The target is a thioesterase from an Actinomycetes bacterium.

Target sequence: MLGTPRVVALVEEASVAAIAGRLAPHVTSVGMRVQLDHLIPVPVGVTVRAEATLERVEGRRLSFTVSVNNDRGLVAAGKLTRVLVNRERFLEKAQ

Starting antibody Fv, numbered sequentially along each chain: VH: QVQLVESGGGVVQPGRSLRLSCAASGFTFSDHDMHWVRQTPDRGLEWVAIIFQGGLLMFYADSVKGRFTISRDNYKNTLYLQMNSLRAEDTAVYFCARLVSLSRRGPYSSYWGQGTLVTVSS VL: DIQMTQSPSTLSASVGDRVTITCRASQSISYNLAWYQQKPGKAPKLLIYKASNLETGVPSRFSGSGSGTEFTLTISGLQPDDFVTYYCLQNKLPETFGQGTKVEIK

Modelled complex:
Amino acid sequence: MLGTPRVVALVEEASVAAIAGRLAPHVTSVGMRVQLDHLIPVPVGVTVRAEATLERVEGRRLSFTVSVNNDRGLVAAGKLTRVLVNRERFLEKAQ
Amino acid sequence: QVQLVESGGGVVQPGRSLRLSCAASGFTFSDHDMHWVRQTPDRGLEWVAIIFQGGLLMFYADSVKGRFTISRDNYKNTLYLQMNSLRAEDTAVYFCARLVSLSRRGPYSSYWGQGTLVTVSS
Amino acid sequence: DIQMTQSPSTLSASVGDRVTITCRASQSISYNLAWYQQKPGKAPKLLIYKASNLETGVPSRFSGSGSGTEFTLTISGLQPDDFVTYYCLQNKLPETFGQGTKVEIK
Repeated sequence: MLGTPRVVALVEEASVAAIAGRLAPHVTSVGMRVQLDHLIPVPVGVTVRAEATLERVEGRRLSFTVSVNNDRGLVAAGKLTRVLVNRERFLEKAQ
Repeated sequence: QVQLVESGGGVVQPGRSLRLSCAASGFTFSDHDMHWVRQTPDRGLEWVAIIFQGGLLMFYADSVKGRFTISRDNYKNTLYLQMNSLRAEDTAVYFCARLVSLSRRGPYSSYWGQGTLVTVSS
Repeated sequence: DIQMTQSPSTLSASVGDRVTITCRASQSISYNLAWYQQKPGKAPKLLIYKASNLETGVPSRFSGSGSGTEFTLTISGLQPDDFVTYYCLQNKLPETFGQGTKVEIK
């Protein structure tokens, strides 16, 4: 059974990929919120694909719809929010 | 009155660079996403790039990605397009535009400039 | 990039005719489609946004429909000023125009 933390990681990675190379210098994004519905269980080891589509931009807040599919259909779906931050300032606060 | 005025077009050789400017007036420029769109008689309209209102996020058409850079100066109310490694295929009239956008403050109507001609030829 | 296939390339019609222009997307774009009109020597003018919403000041003879991958613009009762070029634009990033449809007088 593919667990929620792994599905969340996949959709987070998809959202980062959707904006990879599209940010101004010194800007990065951080995950803020994920809401997922798990529609069907998937055995461990089964290949799935995550997709993220940018739906809205409100200042520094990016809203995505996300989906996870396998060869037979939709496995999970939901919404994801990322926030644009200054990379150097974010790394300093993480200390 | 919303006005968008492009400048910086001209004739350049392949492989050279050119920078387009678009002066904006009649609206709060910093509240709006801005686009470049180009047009030729034989290929019609082609979307080129968007920069979001804060200047932190940009998307490009595949045909120009890696060669063109969109930017903005919200203090000068000016949109820019830096065009590097120009090719004959980049020959077009370039429009600055405010289009329907993903932002909450997105325009409810489109506004376009008059266009500026870029010719890339040997 | 999402490819848009617009048809027909050229359409011949008479004043008063009803005409339909179609755009097909290479993948689902939901309702994220706009229709533009362009007169010679002018910038494009927005007619329809989000597939079916009529822009302010656009005559009611224009209408849009569709979702997903197939969209239509319908002009009911063509007027002399309507014999110009029309484009669809899909609004998912990166955005993509259709090839255009020139409406010509028969």

All structures and outcomes described here come from computation, and none has been measured experimentally.

## Variant 1: heavy-chain p.Leu56Tyr + p.Leu102Trp

Heavy-chain Leu56, in CDR-H2, rests against target Leu84 and forms a backbone hydrogen bond with target Ala24. Heavy-chain Leu102, in CDR-H3, lies along target Leu54 and Glu55 and bonds to the backbone of target Val57. The predicted outcome is a more stable complex, and this variant becomes the working design.

Both backbone bonds persist. Tyr56 contacts target Val27 and Arg60, while Trp102 covers the target strand from Leu54 to Val57. The larger rings may bury more surface, although their contributions cannot be separated.

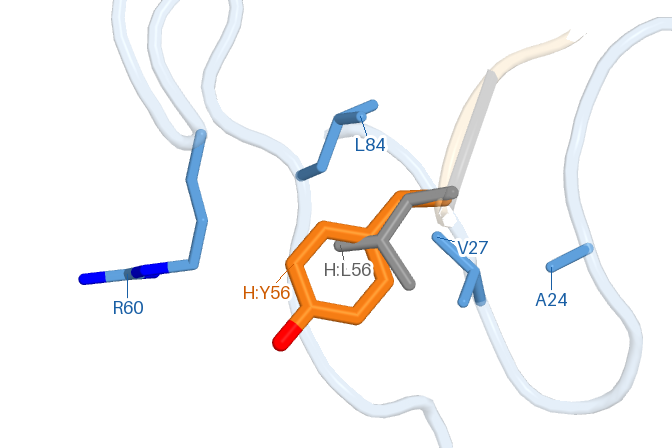
Heavy-chain p.Leu56Tyr, with the old side chain in gray, the new one in orange and target Ala24, Val27, Arg60 and Leu84 in blue. Throughout, dashed lines are the polar contacts of just the one model drawn; the description keeps to bonds found in a majority of the models.

## Variant 2: heavy-chain p.Trp102Ser + p.Arg105Lys

Heavy-chain Trp102 spans the target strand, whereas Arg105 only grazes target Glu58. What these substitutions produce is much weaker predicted binding.

Ser102 loses the packing and the backbone bond to target Val57, and Lys105 settles against the positively charged target Arg56. Lost burial and charge repulsion may both contribute.

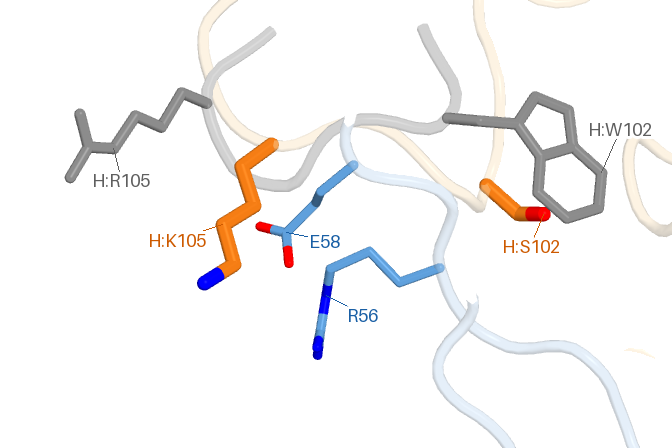
Heavy-chain p.Trp102Ser + p.Arg105Lys near target Arg56 and Glu58, with the old binder laid onto the new pose.

## Variant 3: heavy-chain p.Tyr56Leu + light-chain p.Asn32Lys

Heavy-chain Tyr56 contacts target Ala24, Val27 and Arg60, while light-chain Asn32, in CDR-L1, has no lasting partner. Swapped into the working design, the pair boosts predicted binding, and both substitutions are carried forward.

The restored Leu56 keeps the tyrosine's contacts and regains target Leu84, suggesting that a ring is unnecessary here. Lys32 forms a salt bridge with target Glu55, plausibly adding a complementary charge beside the packed strand.

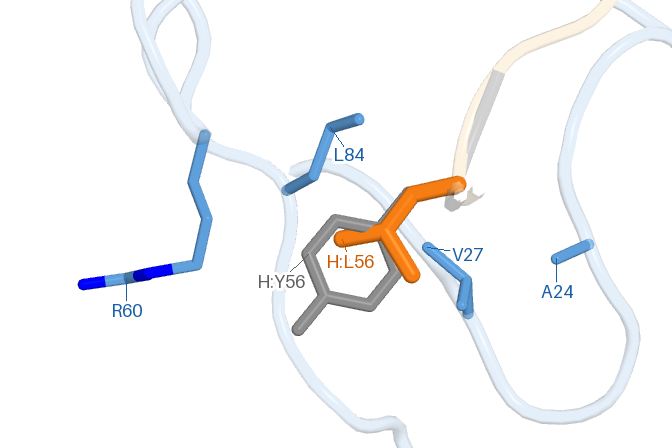
Heavy-chain p.Tyr56Leu with target Ala24, Val27, Arg60 and Leu84.

## Variant 4: heavy-chain p.Gly54Leu + light-chain p.Lys92Arg

Heavy-chain Gly54 makes no persistent target contact, and light-chain Lys92, in CDR-L3, brushes target Thr53. The net result is improved predicted binding, making this the working design.

Leu54 rests on target Gly59, whose lack of a side chain probably permits close approach. Arg92 only skims target Thr53 and Glu55. Heavy-chain Gln53 also gains a hydrogen bond to the backbone of target Val57, so the benefit may be partly indirect.

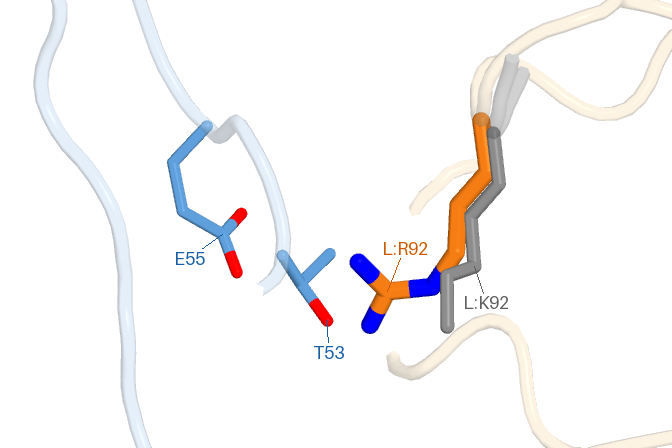
Light-chain p.Lys92Arg with target Thr53 and Glu55.

## Variant 5: heavy-chain p.Gln53Val + p.Gly55Phe

Heavy-chain Gln53 bonds to the backbone of target Val57, and Gly55 lies at the fringe of target Ala24. One would expect this variant to bind much more weakly than the working design.

Val53 cannot make the side-chain hydrogen bond, Phe55 finds no real packing, and light-chain Lys32 loses its salt bridge. Replacing glycine may also strain the CDR-H2 turn.

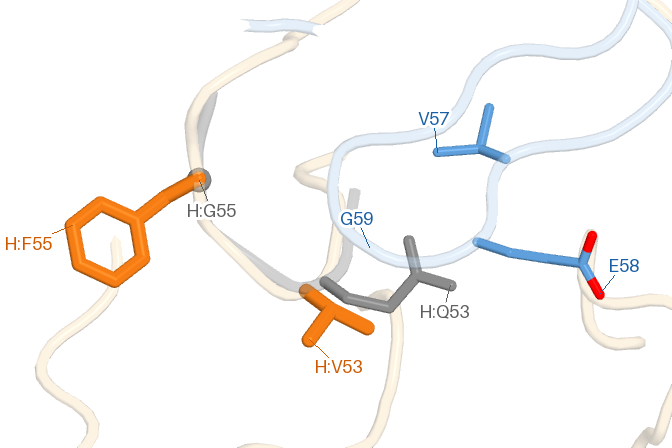
Heavy-chain p.Gln53Val + p.Gly55Phe with target Val57, Glu58 and Gly59.

## Variant 6: heavy-chain p.Phe52Val + p.Leu57Glu

Heavy-chain Phe52 leans on target Val57, while heavy-chain Leu57 sits among target Ile19, Arg22 and Leu62. The computed outcome is a greatly destabilized complex.

No reliable binding arrangement emerges, so new contacts cannot be assigned. Burying a carboxylate in this largely nonpolar patch is probably costly, and valine offers less surface than phenylalanine.

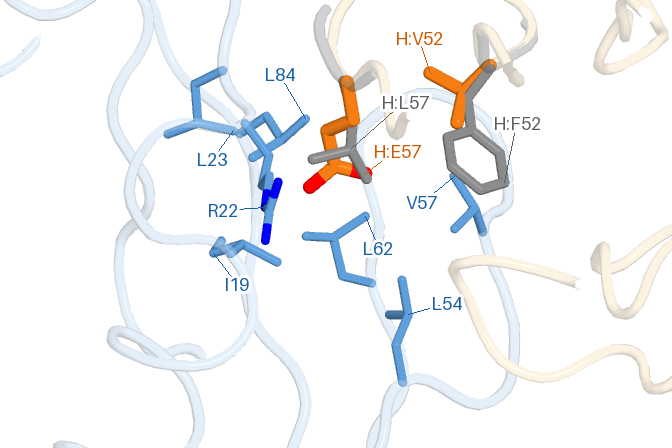
Heavy-chain p.Phe52Val + p.Leu57Glu laid onto the earlier pose, with target Ile19, Arg22, Val57 and Leu62.

## Variant 7: heavy-chain p.Gln53Asp + light-chain p.Lys32Tyr

Heavy-chain Gln53 bonds to the backbone of target Val57. Light-chain Lys32 engages target Glu55 through both its carboxylate and its backbone. These substitutions produce weaker predicted binding.

Asp53 and Tyr32 make only glancing contact with target Gly59 and Glu55, respectively, and heavy-chain Trp102 loses its backbone bond. Aspartate lacks glutamine's reach and donor group, and tyrosine lacks lysine's charge, so either could be responsible.

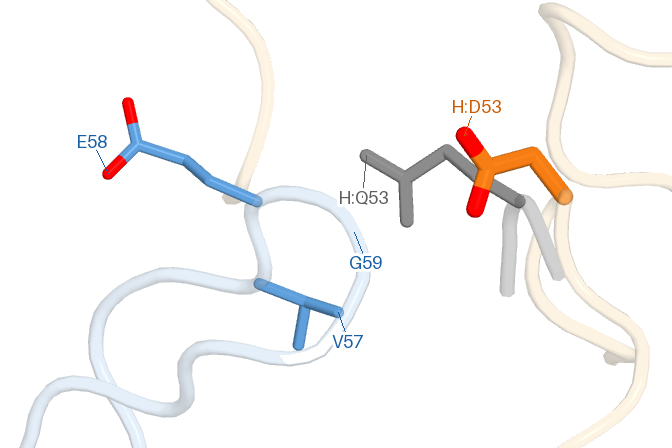
Heavy-chain p.Gln53Asp with target Val57, Glu58 and Gly59.

## Variant 8: heavy-chain p.Gly55Leu + p.Phe59Ile

Heavy-chain Gly55 is marginally in contact with target Ala24, and Phe59 lies against target Arg22. Introduced into the working design, the pair severely impairs predicted binding.

Both replacements keep those partners, but heavy-chain Leu57 loses target Ile19 and Leu62, and heavy-chain Gln53 loses its hydrogen bond. This suggests a shift in CDR-H2, perhaps because it needs the glycine's flexibility or the ring's flat face.

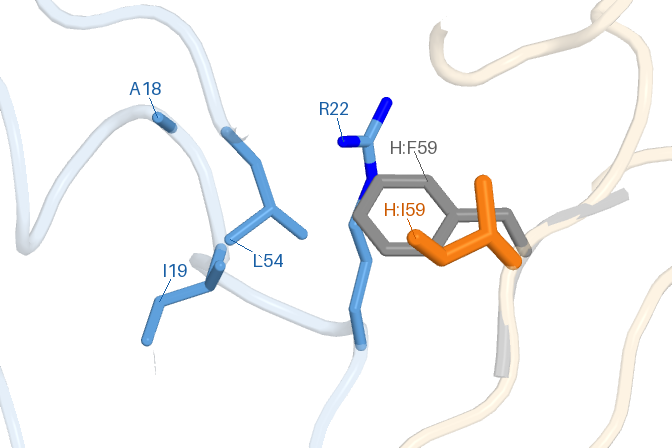
Heavy-chain p.Phe59Ile with target Ala18, Ile19, Arg22 and Leu54.

## Variant 9: heavy-chain p.Phe59Leu + light-chain p.Leu93Trp

Heavy-chain Phe59 rests on target Arg22, and light-chain Leu93 just reaches target Leu54. Overall, predicted binding is far poorer.

Leu59 still meets target Arg22. Trp93 covers target Leu54 through Val57, but heavy-chain Trp102 loses target Leu54 and Glu55. The tryptophans appear to compete for one surface, while the missing ring at heavy-chain 59 may carry its own cost.

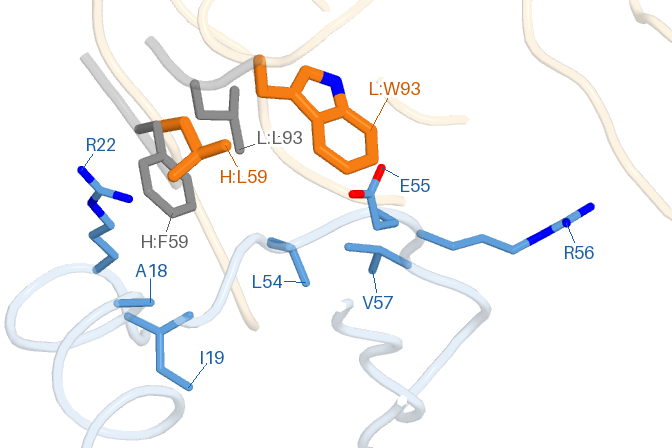
Heavy-chain p.Phe59Leu + light-chain p.Leu93Trp with target Arg22, Leu54, Glu55, Arg56 and Val57.

## Variant 10: heavy-chain p.Trp102Leu + p.Arg104Glu

Heavy-chain Trp102 contacts target Leu54, Glu55 and the Val57 backbone. Heavy-chain Arg104 lies against target Arg56, despite their shared charge, and holds target Glu58 by a salt bridge and a backbone hydrogen bond. One would expect this variant to bind more weakly than the working design.

Leu102 still lines the strand but lacks the backbone bond. Glu104 loses target Glu58 and forms no salt bridge with target Arg56, so the charge reversal apparently gains nothing in exchange.

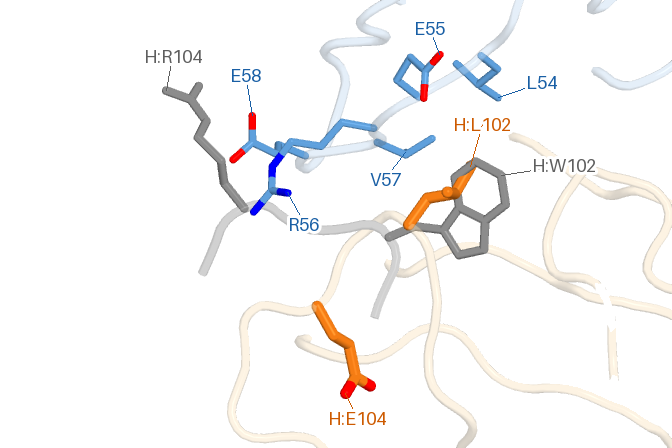
Heavy-chain p.Trp102Leu + p.Arg104Glu with target Leu54, Glu55, Arg56, Val57 and Glu58.

## Variant 11: heavy-chain p.Leu57Asp + p.Phe59Gln

Heavy-chain Leu57 and Phe59 both contact target Arg22, and the leucine also reaches target Ile19 and Leu62. The predicted outcome is a severe loss of complex stability.

The binder cannot be placed with confidence. Although an arginine might seem to invite polar partners, this region probably depends more on nonpolar burial.

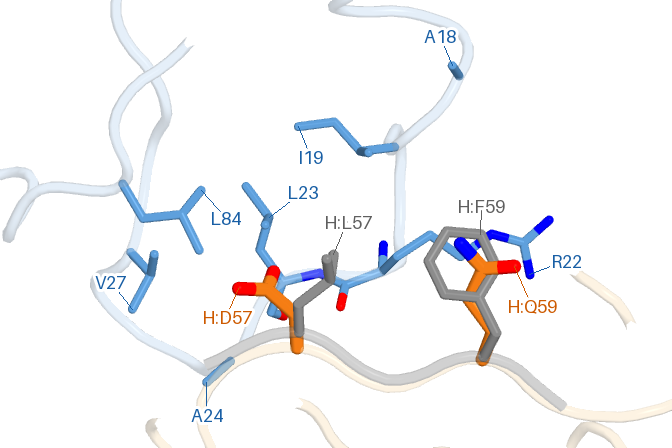
Heavy-chain p.Leu57Asp + p.Phe59Gln laid onto the earlier pose, with target Ala18, Ile19 and Arg22.

## Variant 12: heavy-chain p.Leu57Trp + p.Arg104Lys

Heavy-chain Leu57 occupies the patch around target Ile19 and Leu62, and Arg104 pairs with target Glu58. What this combination produces is far weaker modelled binding.

Trp57 additionally reaches target Leu23, Leu54, Val57 and Leu84, yet heavy-chain Gln53, Leu56 and Met58 all give up contacts. Lys104 retains only target Arg56. The indole may wedge CDR-H2 out of position, and lysine, though positive, does not reproduce arginine's bonds.

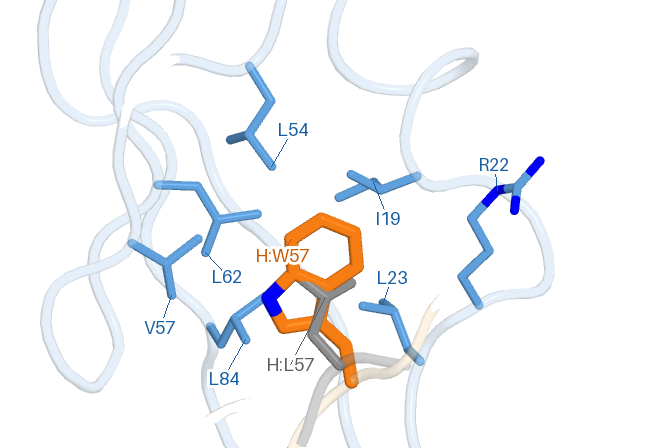
Heavy-chain p.Leu57Trp with target Ile19, Arg22, Leu23, Leu54, Val57, Leu62 and Leu84.

## Variant 13: heavy-chain p.Gln53Asn + p.Trp102Leu

Heavy-chain Gln53 and Trp102 both hydrogen-bond to the backbone of target Val57, and the tryptophan also covers target Leu54 and Glu55. Placed in the working design, these substitutions impair predicted binding.

Asn53, probably too short for the bond, merely grazes target Gly59. Leu102 contacts target Leu54 through Arg56 without a backbone bond. The starting leucine did make that bond, so it evidently depends on its surroundings as well.

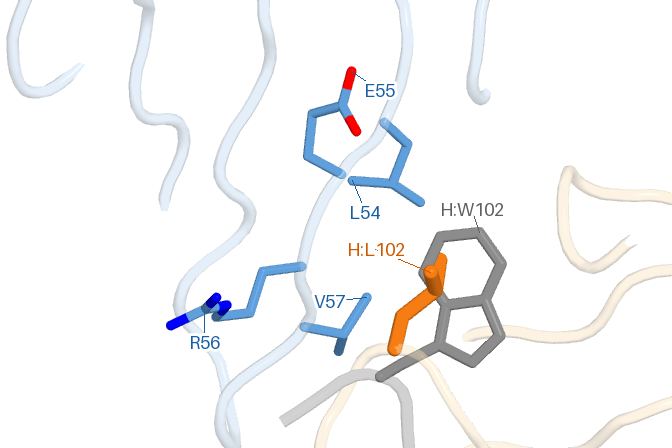
Heavy-chain p.Trp102Leu with target Leu54, Glu55, Arg56 and Val57.

## Variant 14: heavy-chain p.Phe59Leu + light-chain p.Arg92Lys

Heavy-chain Phe59 lies against target Arg22, while light-chain Arg92 skims target Thr53 and Glu55. On balance, predicted binding is much poorer.

Leu59 keeps its partner and Lys92 has none, but heavy-chain Gln53 and Trp102 both lose their bonds to target Val57. The local contacts hardly explain so large a decline, although its recurrence with aliphatic residues at heavy-chain 59 suggests that the ring matters.

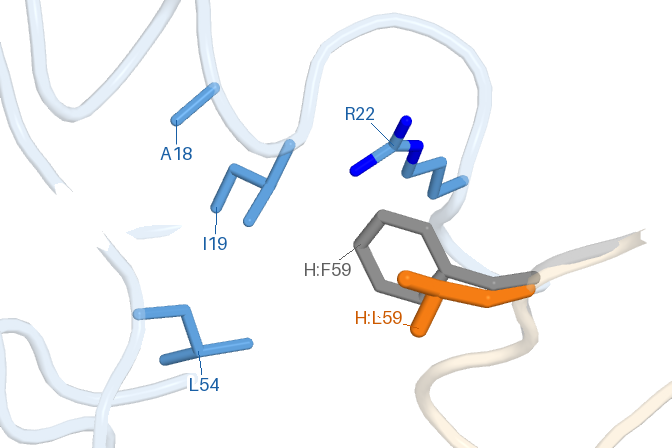
Heavy-chain p.Phe59Leu with target Ala18, Ile19, Arg22 and Leu54.

## Variant 15: heavy-chain p.Met58Glu + p.Phe59Tyr

Heavy-chain Met58 forms a backbone hydrogen bond with target Arg22 and rests on target Ala24, with Phe59 alongside on the arginine. Compared with the working design, this variant is expected to bind more weakly.

Tyr59 preserves the ring contact and adds a hydrogen bond to the backbone of target Ala18. Glu58 keeps the backbone bond but leaves target Ala24, and heavy-chain Leu56 loses target Val27. Lost nonpolar packing is a plausible cause, but tyrosine's own effect remains unresolved.

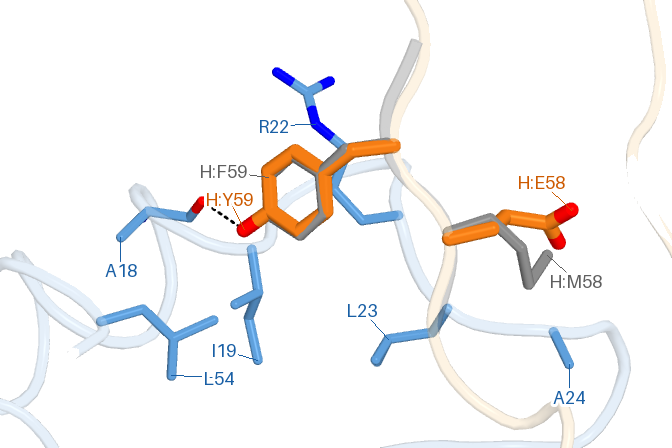
Heavy-chain p.Met58Glu + p.Phe59Tyr with target Ala18, Arg22 and Ala24.

## Variant 16: heavy-chain p.Gly55Asp + p.Leu57Gly

Heavy-chain Gly55 borders target Ala24, and Leu57 fills the space by target Ile19, Arg22 and Leu62. The computed outcome is a far less stable complex.

No dependable pose is found. Gly57 would leave the nonpolar patch unfilled, and Asp55 may restrict the turn.

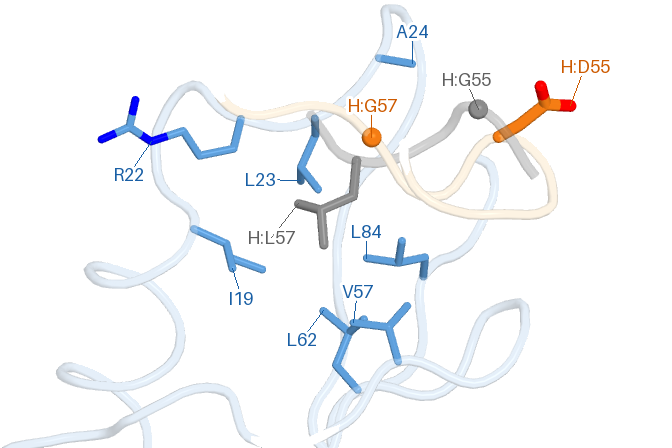
Heavy-chain p.Gly55Asp + p.Leu57Gly laid onto the earlier pose, with target Ile19, Arg22, Ala24 and Leu62.

## Variant 17: heavy-chain p.Phe52Leu + p.Leu57Glu

Heavy-chain Phe52 contacts target Val57, and heavy-chain Leu57 contacts target Ile19, Arg22 and Leu62. Together the substitutions produce much weaker predicted binding.

The binder's placement is again uncertain. Leucine at heavy-chain 52 fares no differently from valine, which is consistent with a penalty from the shared glutamate, although both variants also lack the phenylalanine.

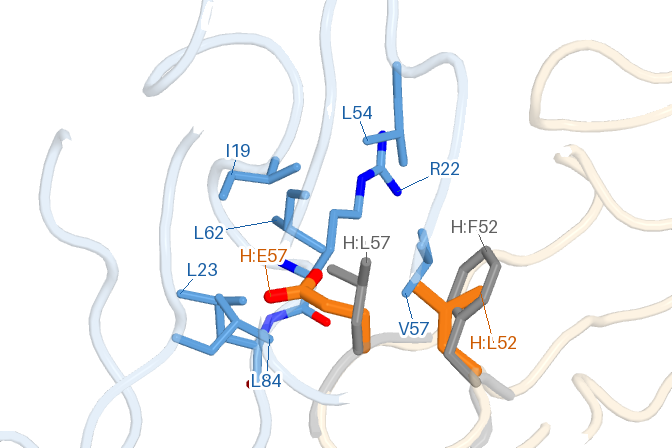
Heavy-chain p.Phe52Leu + p.Leu57Glu laid onto the earlier pose, with target Ile19, Arg22, Val57 and Leu62.

## The final design and the target's preferences

Variant 4 is the best design overall, with a confidently modelled interface and far better predicted binding than the start. It carries heavy-chain p.Gly54Leu + p.Leu102Trp and light-chain p.Asn32Lys + p.Lys92Arg.

Final sequence: VH: QVQLVESGGGVVQPGRSLRLSCAASGFTFSDHDMHWVRQTPDRGLEWVAIIFQLGLLMFYADSVKGRFTISRDNYKNTLYLQMNSLRAEDTAVYFCARLVSWSRRGPYSSYWGQGTLVTVSS VL: DIQMTQSPSTLSASVGDRVTITCRASQSISYKLAWYQQKPGKAPKLLIYKASNLETGVPSRFSGSGSGTEFTLTISGLQPDDFVTYYCLQNRLPETFGQGTKVEIK

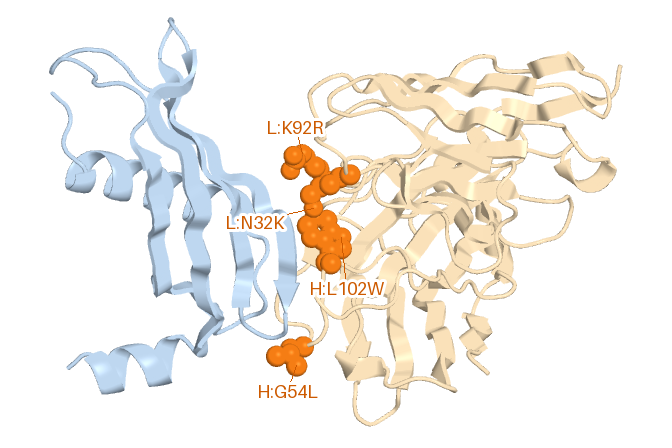
The final complex, with the target in pale blue, the binder in pale orange and side chains that differ from the start as orange spheres.

Because substitutions come in pairs, preferences at single positions are inferences. Around target Ile19, Arg22, Ala24 and Leu62, the predictions favor a nonpolar CDR-H2, with leucine at heavy-chain 56 and 57, methionine at 58 and an aromatic ring at 59. Backbone hydrogen bonds from heavy-chain 56 and 58 hold this segment against the target, and glycine at 55 probably accommodates the turn.

Along target Leu54 to Gly59, the predictions favor packing by heavy-chain Phe52, Leu54 and Trp102, with heavy-chain Gln53 long enough to bond to the target backbone. Positive side chains suit the acidic residues: light-chain Lys32 for target Glu55 and heavy-chain Arg104 for target Glu58. Light-chain Arg92 is retained, though its contact is slight.

The predictions disfavor acidic, very small or oversized residues at heavy-chain 57, and replacement of heavy-chain Gly55 or the ring at 59. They also argue against shortening heavy-chain Gln53 or Trp102, giving up either salt bridge, and adding bulk that displaces existing contacts.